Scientist: The target is the antitoxin Xre/MbcA/ParS-like toxin-binding domain-containing protein: MSMQDMYLSAFKQEHWDTFVELFDEWYATLPTEWKEEARLRGIPEDIGRVLLCEMKDSALKWIEKKVPALGDQSPASYLETEEGTNALRAAILRMPR

The starting binder is a nanobody, numbered sequentially: EVQLVESGGRLVRTGGSLRLSCAASGFTVSNAGMGWFRQAPGKEREVVAAIFWGDGITWHADFVKGRFTISRDNAKNTVYLQMNSLKPEDTAVYYCAAIARVDEDTDLFKKYWGQGTQVTVSS

Structure prediction before any mutation:
């Protein structure tokens, strides 16, 4: 079972949607240029909301980095498929804070 | 049971300083996204500052940059807002807020709010 398969099996849309909404007030304060850059790089809007709030513009670098918690794959590689995108959502929820 | 208790709001003169405190219980502040918001009469609530999770990446709204500083004391499980060079337009109820995991075993988070503390800046 791959790391993506493990995260996908834990994914619950309700938990993700609830989590994303918690950032609404902070997201509204972020620079438009960060939001536009995330969009241009193909980062889904809901994922971008969370990552930009947590990491500022460093999110844009992190999306390309190989990450041990992702099985040494990048978040960008997860985003190549719909299942991988949901796996990434689950991983973001489970990562240590 | 999660609780956030703000304190330190009072009347101060223009140019004065004040430190607000937010004592948290029921979760560890270094594992949460912590923030200060304010709401003046007739205005919408607005974010003032935030400090997120373990590394403590901080945010300050442009209208307070250089004057207000958010900080965290993990030993006391408390978050602070140091407010310097206060202006009458800083008059508001200040709220502490937290994004925290509901249970250590779940992927569920909630946002929690304190009851607020009044800051009044006189000319």
């Amino acid at each position: 079972m791959s790391m993506q398969d493990m995260y996908l099996s834990a994914f619950k849309q309700e938990h993700w949607d609830t989590f994303v909404e918690l950032f609404d007030e902070w997201y509204a304060t972020l620079p438009t240029e960060w939001k536009e850059e995330a969009r241009l790089r193909g980062i889904p809007e809901d994922i971008g909301r969370v990552l930009l709030c947590e990491m500022k513009d460093s999110a844009l670098k992190w999306i390309e980095k190989k990450v041990p918690a992702l099985g040494d794959q990048s978040p960008a590689s997860y985003l190549e498929t719909e299942e991988g995108t949901n796996a990434l959502r689950a991983a973001i929820l489970r990562m240590p804070r | 049971e999660v609780q956030l208790v703000e304190s330190g709001g009072r009347l101060v003169r223009t140019g004065g300083s004040l430190r607000l405190s937010c004592a948290a219980s029921g979760f560890t502040v270094s594992n949460a996204g912590m923030g200060w918001f304010r709401q003046a009469p007739g205005k919408e609530r607005e974010v003032v500052a935030a400090i997120f999770w373990g590394d403590g990446i901080t945010w300050h709204a442009d209208f307070v940059k250089g004057r207000f500083t958010i900080s965290r004391d993990n030993a006391k499980n408390t978050v602070y807002l140091q407010m310097n060079s206060l202006k009458p337009e800083d008059t508001a109820v200040y709220y502490c807020a937290a994004i925290a995991r509901v249970d250590e075993d779940t992927d569920l988070f909630k946002k929690y709010w304190g009851q607020g503390t009044q800051v009044t800046v006189s000319s």

Colleague: The structures and binding effects, however plausible, are predictions rather than measurements.

Scientist: The binder's G54 in CDR2 grazes target R97, while D107 in CDR3 contacts target L93 and salt-bridges R94. Does binding survive G54L with D107S intact?

Colleague: No, it is predicted to weaken. L54 gains packing and a backbone hydrogen bond with R97. S107 hydrogen-bonds to L93's backbone but loses R94. Either substitution could be responsible.

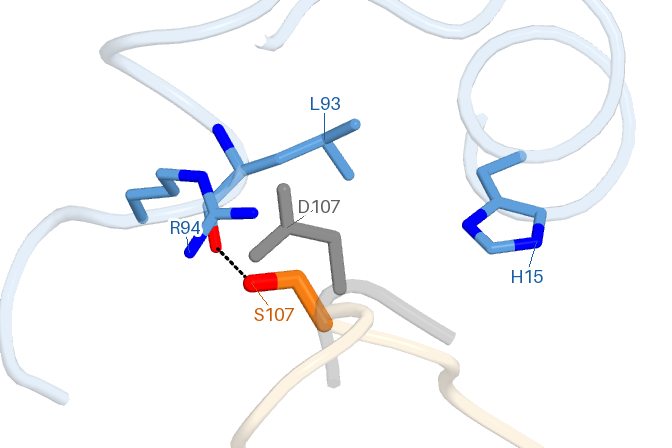
D107S beside target H15, L93 and R94, with the old side chain gray, the new orange and target residues blue. Dashes in these pictures mark polar contacts in a single prediction; the description keeps to bonds found in a majority of the models.

Scientist: CDR2's T58 makes a backbone hydrogen bond to target K56. Does T58Q hurt binding?

Colleague: No, predicted binding is essentially unchanged. Q58 keeps that bond, presumably because it needs no particular side chain.

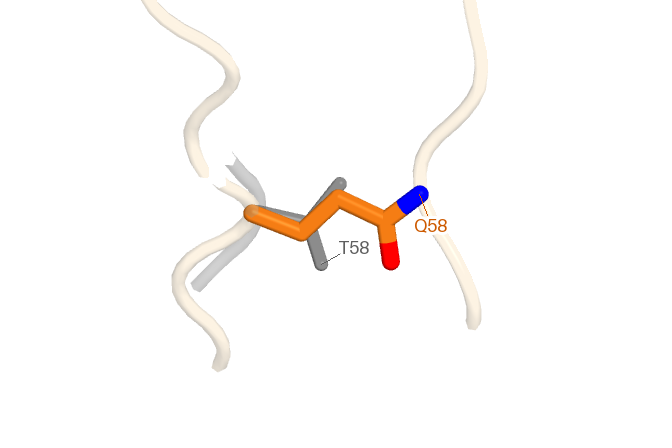
T58Q, with no target residue near enough to draw.

Scientist: CDR2's W59 rests against target K56, and CDR3's F109 against target F19 and L93. What is your verdict on W59L with F109I: help, hindrance or neither?

Colleague: A large predicted hindrance. No reliable bound arrangement emerges, so losing aromatic packing at either site is only a possible cause.

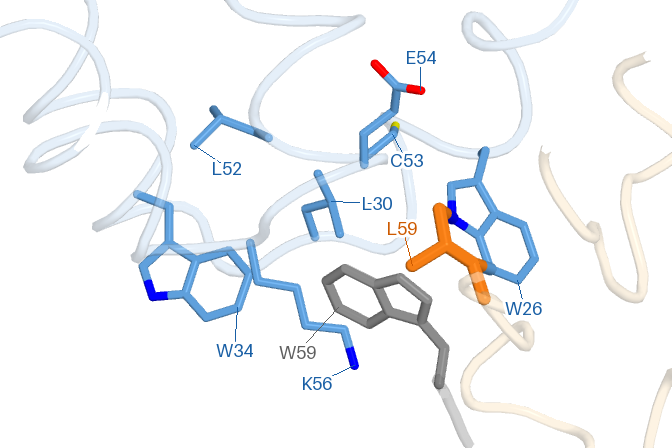
W59L near target W26, L30, C53 and K56.

Scientist: CDR1's N31 has no consistent partner, and CDR3's R101 hydrogen-bonds to target L93's backbone. Is the N31L, R101N variant an improvement?

Colleague: No, a large predicted regression. The binder's placement becomes uncertain, leaving no contacts to explain it.

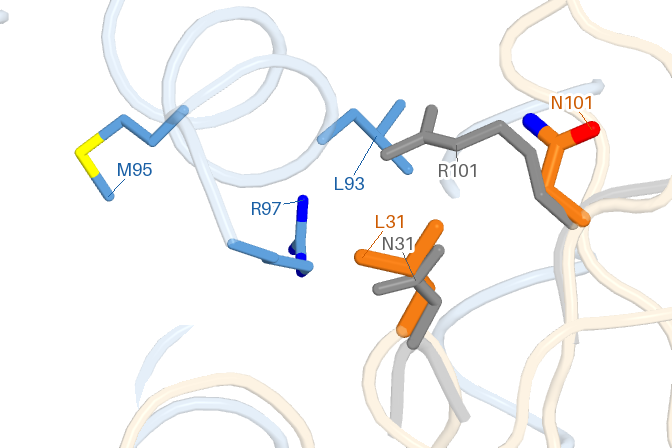
R101N and N31L with target L93, M95 and R97.

Scientist: CDR2's W53 hydrogen-bonds to target E54 and lies against R97, while CDR3's K110 skims target L22. Does binding survive W53R with K110D?

Colleague: No, predicted binding weakens sharply, with no dependable docking. Arginine might repel R97, but the charge reversal at 110 could also matter.

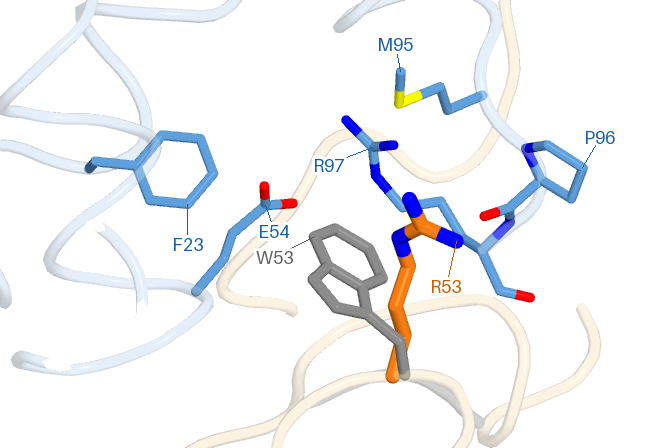
W53R overlaid on the earlier pose, near target F23, E54 and R97.

Scientist: Does N31Q, at that unengaged CDR1 position, hurt binding?

Colleague: No, predicted binding is about the same. Q31 only brushes target R97, probably too lightly to matter.

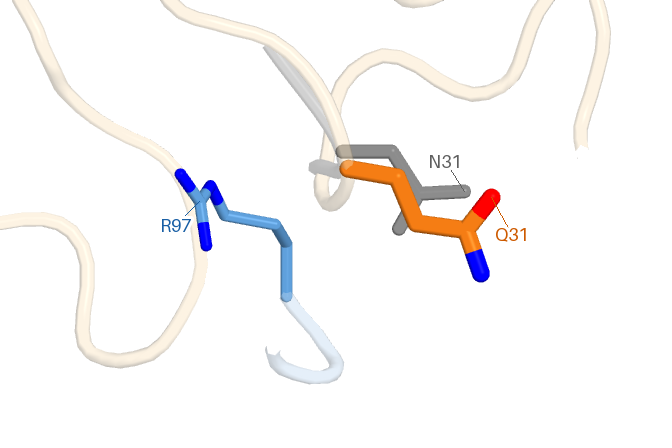
N31Q beside target R97.

Scientist: CDR1's G33 makes no lasting contact, and CDR2's F52 lies against target F23 and W26. Is G33A with F52M a help, a hindrance or neither?

Colleague: A predicted help, and this variant becomes the current lead. A33 meets target W26, and M52 contacts W26 and E54. Binder W53 adds target F19 and F23, and binder N31 reaches R97. The pair may fit better around W26's ring.

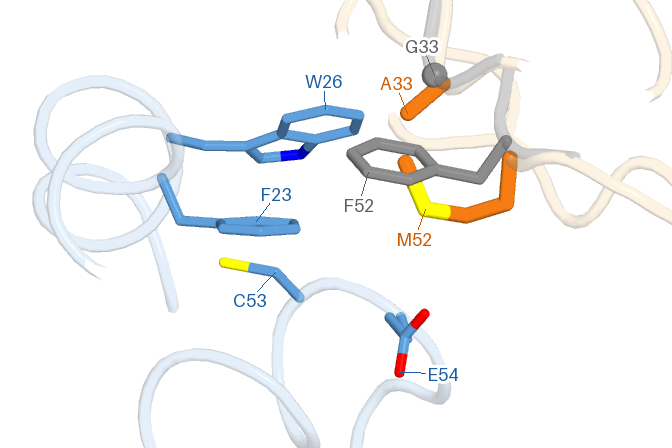
F52M and G33A with target F23, W26, C53 and E54.

Scientist: Binder W59 now touches target T29. Binder R101 hydrogen-bonds to the backbones of target L93 and M95, near the like-charged R97. Does W59M with R101K improve binding?

Colleague: No, it is predicted to be neither better nor worse. M59 contacts target C53, and K101 just grazes L93. Those hydrogen bonds seem dispensable here, unless M59 compensates.

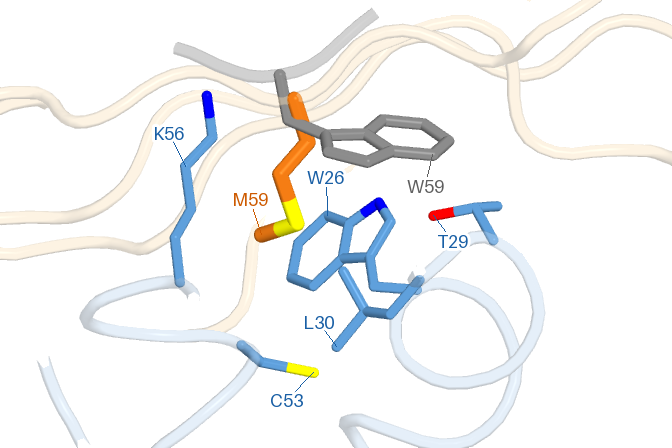
W59M among target W26, T29, L30, C53 and K56.

Scientist: Binder M52 touches target W26 and E54, and binder W59 touches T29. Does binding survive M52F with W59S?

Colleague: Yes, essentially intact in the prediction. F52 contacts target F23, W26, C53 and E54, while S59 scarcely reaches K56. Broader packing at 52 may offset the smaller residue at 59.

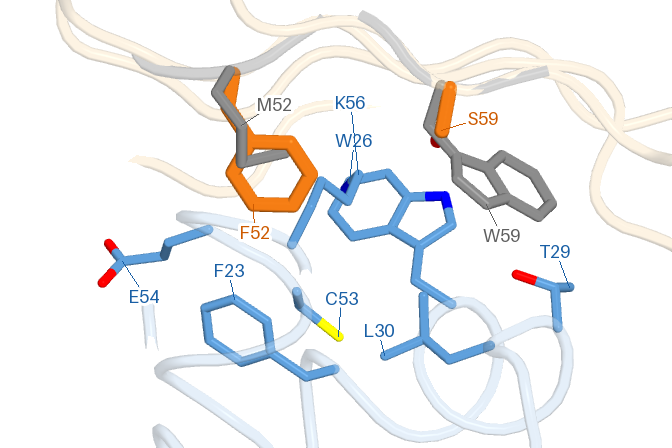
M52F and W59S near target F23, W26, E54 and K56.

Scientist: Binder D107 contacts target L93 and salt-bridges R94. CDR3's K111 lies against target L22, hydrogen-bonds to its backbone and salt-bridges E25. Does D107G with K111Y hurt?

Colleague: Yes, it hurts predicted binding badly. G107 hardly meets L93, while Y111 keeps L22 packing and hydrogen-bonds to target W26. Losing both salt bridges and the backbone bond may contribute.

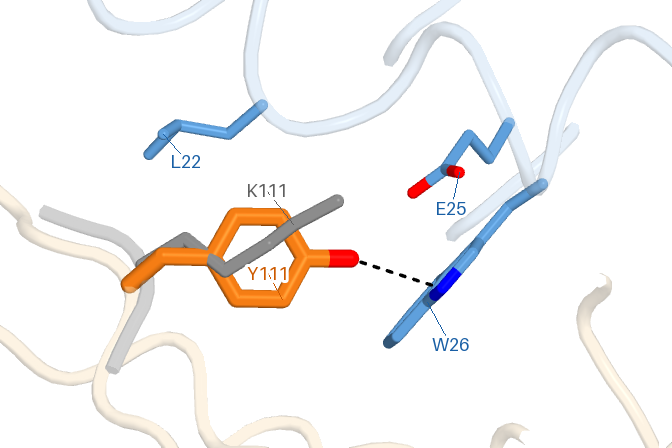
K111Y with target L22, E25 and W26.

Scientist: CDR3's L108 leans on target H15. What is your verdict on L108R?

Colleague: A predicted help, so it joins the current lead. R108 still contacts H15, while binder D107 trades its R94 salt bridge for a hydrogen bond to H15. A long, charged side chain may suit this spot better than leucine.

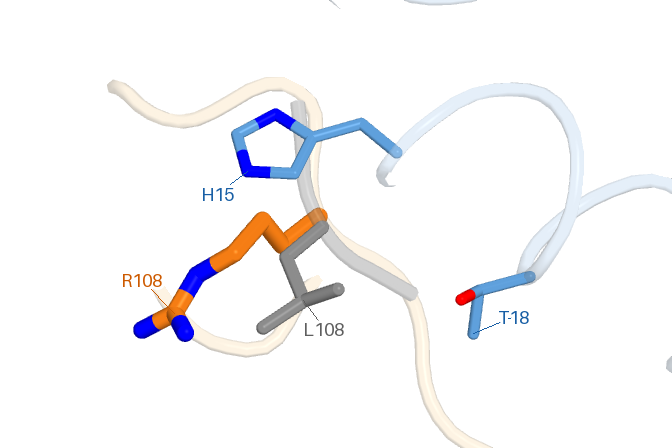
L108R beside target H15 and T18.

Scientist: Binder K111 still engages target L22 and E25. Is K111I an improvement?

Colleague: No, a predicted regression. Isoleucine keeps the L22 packing but loses the hydrogen bond and salt bridge, suggesting that lysine's charged tip matters.

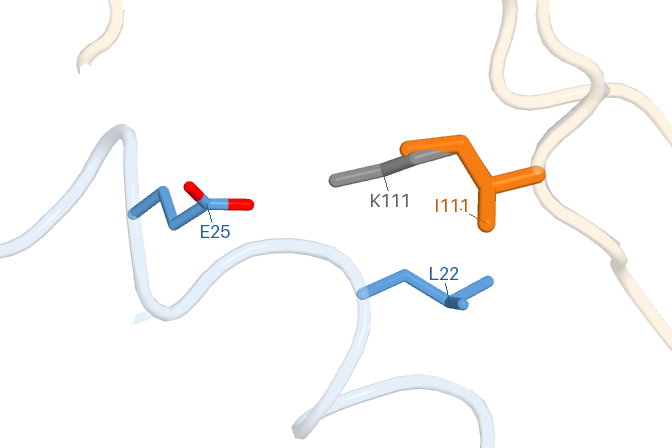
K111I beside target L22 and E25.

Scientist: Binder R101 bonds to the target backbone at L93 and M95. Does binding survive R101L intact?

Colleague: No, predicted binding weakens greatly. L101 finds no stable contact, and binder N31 and F109 lose target R97. Since lysine is tolerated alongside W59M without those bonds, length or positive charge may be what counts, despite R97 nearby.

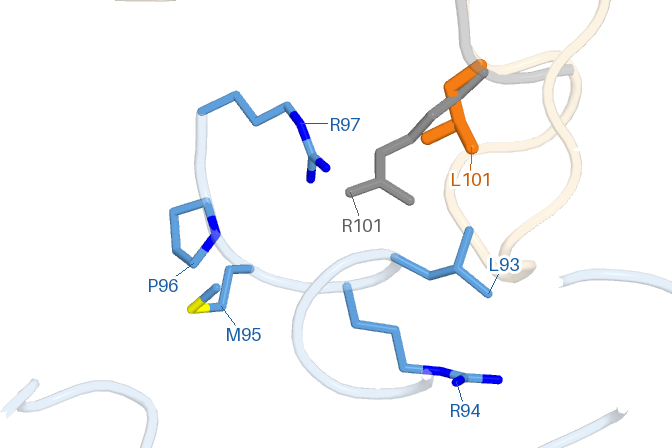
R101L near target L93, M95 and R97.

Scientist: CDR1's G35 grazes target W26, and binder F109 nestles against target F19, L93 and R97. Does G35Q with F109K hurt?

Colleague: Yes, severely in the prediction, and no convincing complex forms. Lysine may put charge in a largely hydrophobic patch, or glutamine may crowd W26.

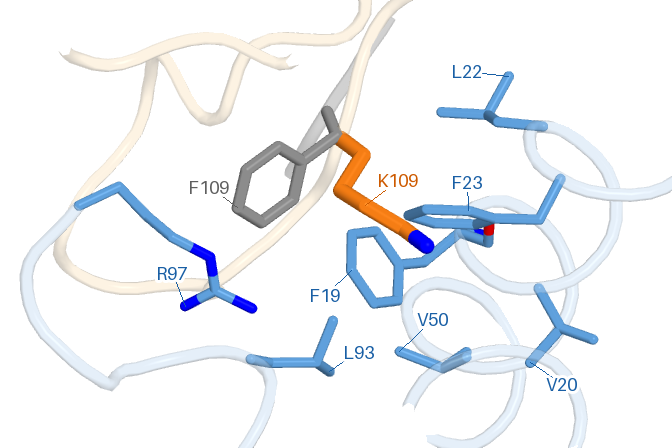
F109K overlaid on the earlier pose, near target F19, L93 and R97.

Scientist: CDR3's I99 contacts target L22, F23 and W26, and binder F109 has the same partners as before. Is I99T with F109Y a help, a hindrance or neither?

Colleague: A major predicted hindrance. Y109 keeps its packing and adds hydrogen bonds to target R97 and L93's backbone, but T99 retains only L22, and binder A33 loses W26. Lost hydrophobic packing may outweigh the new bonds, though neither substitution is isolated.

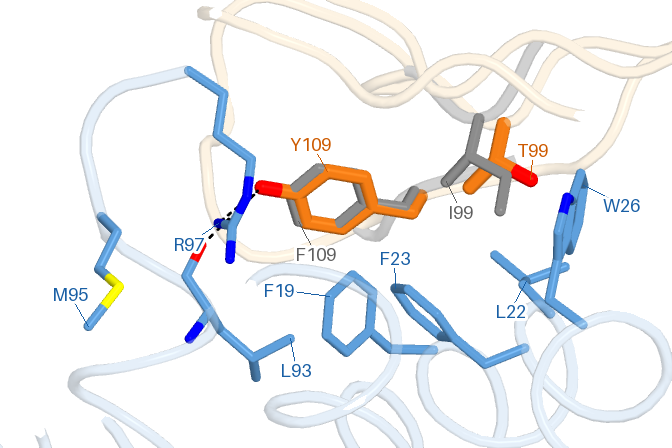
F109Y and I99T with target F19, L22, F23, W26, L93 and R97.

Scientist: Binder T58 still has its backbone bond to target K56. Does T58Y represent an improvement?

Colleague: Yes, a predicted improvement, carried into the current lead. Y58 keeps that bond, while binder W59 shifts its packing from target T29 to L30 and C53. Tyrosine's own contacts don't explain the gain, so the effect may be indirect.

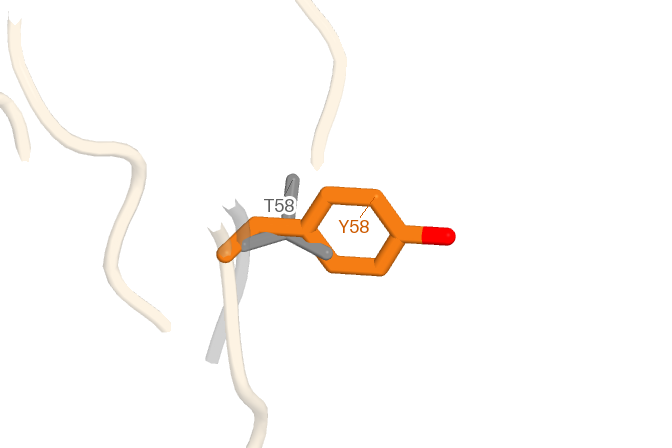
T58Y, with no target residue near enough to draw.

Scientist: Binder D107 now hydrogen-bonds to target H15 and touches L93. Does binding survive D107G alone?

Colleague: No, predicted binding falls steeply. G107 loses hold of the target, and the binder sits differently. Glycine may both remove an anchor and loosen the loop.

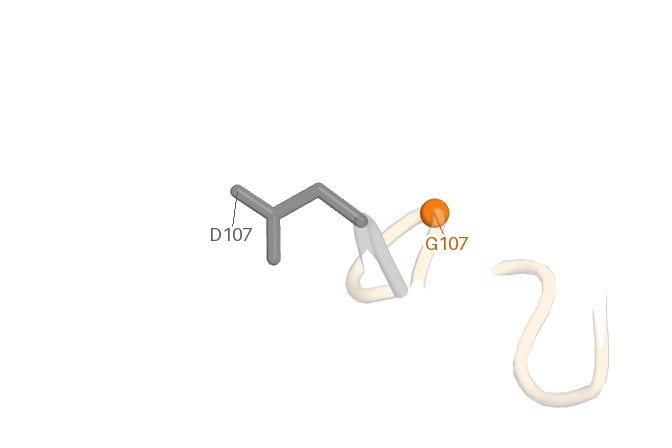
D107G, with the old binder overlaid on the new pose.

Scientist: Binder R108 rests on target H15. Does R108K hurt?

Colleague: No, predicted binding is essentially unchanged, and the current lead keeps arginine. K108 also contacts H15, suggesting that either long, positive side chain serves.

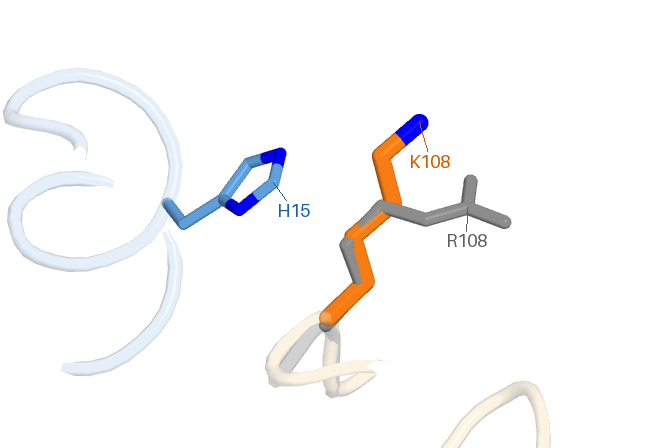
R108K beside target H15.

Scientist: And your verdict on D107W, replacing the binder aspartate that meets target H15 and L93?

Colleague: A predicted hindrance. Tryptophan spreads over target A10, H15, A90, L93 and R94 but loses the H15 hydrogen bond. Wider contact apparently cannot replace aspartate's polar interaction.

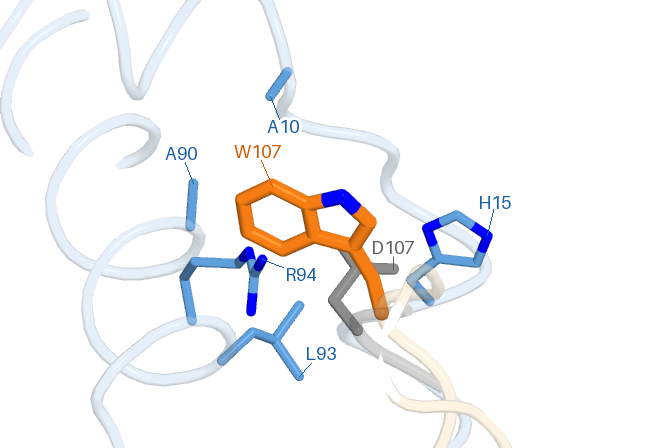
D107W among target A10, H15, A90, L93 and R94.

Scientist: Which design is best overall?

Colleague: The one carrying G33A, F52M, T58Y and L108R, predicted to bind far better than the start, with a confidently modelled interface: EVQLVESGGRLVRTGGSLRLSCAASGFTVSNAAMGWFRQAPGKEREVVAAIMWGDGIYWHADFVKGRFTISRDNAKNTVYLQMNSLKPEDTAVYYCAAIARVDEDTDRFKKYWGQGTQVTVSS

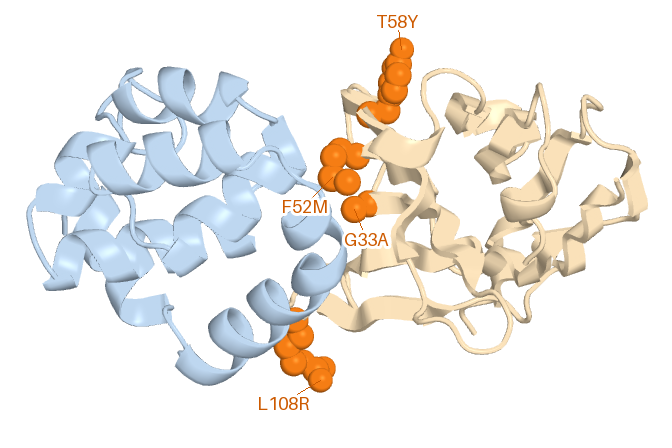
The final complex, with the target pale blue, the binder pale orange and substituted side chains as orange spheres.

Scientist: What does this target want from a binder?

Colleague: The predictions favor hydrophobic cover for the target's helical F19, L22, F23 and W26. The binder supplies it through W53, I99, F109 and framework F37 and V47, with a small alanine at 33 and methionine, or perhaps phenylalanine, at 52. Tyrosine is favored at 58, where the backbone bond to target K56 persists, while 59 appears more permissive.

Around that patch, they favor charged binder residues: R45 and K111 facing target E25, D107 bonding to target H15, and long, positive side chains at 101 and 108. They argue against hydrophobic replacements at 101, 107 and 111, and against glycine at 107. Changing binder W53, I99 or F109 also looks risky, although that evidence comes only from paired substitutions.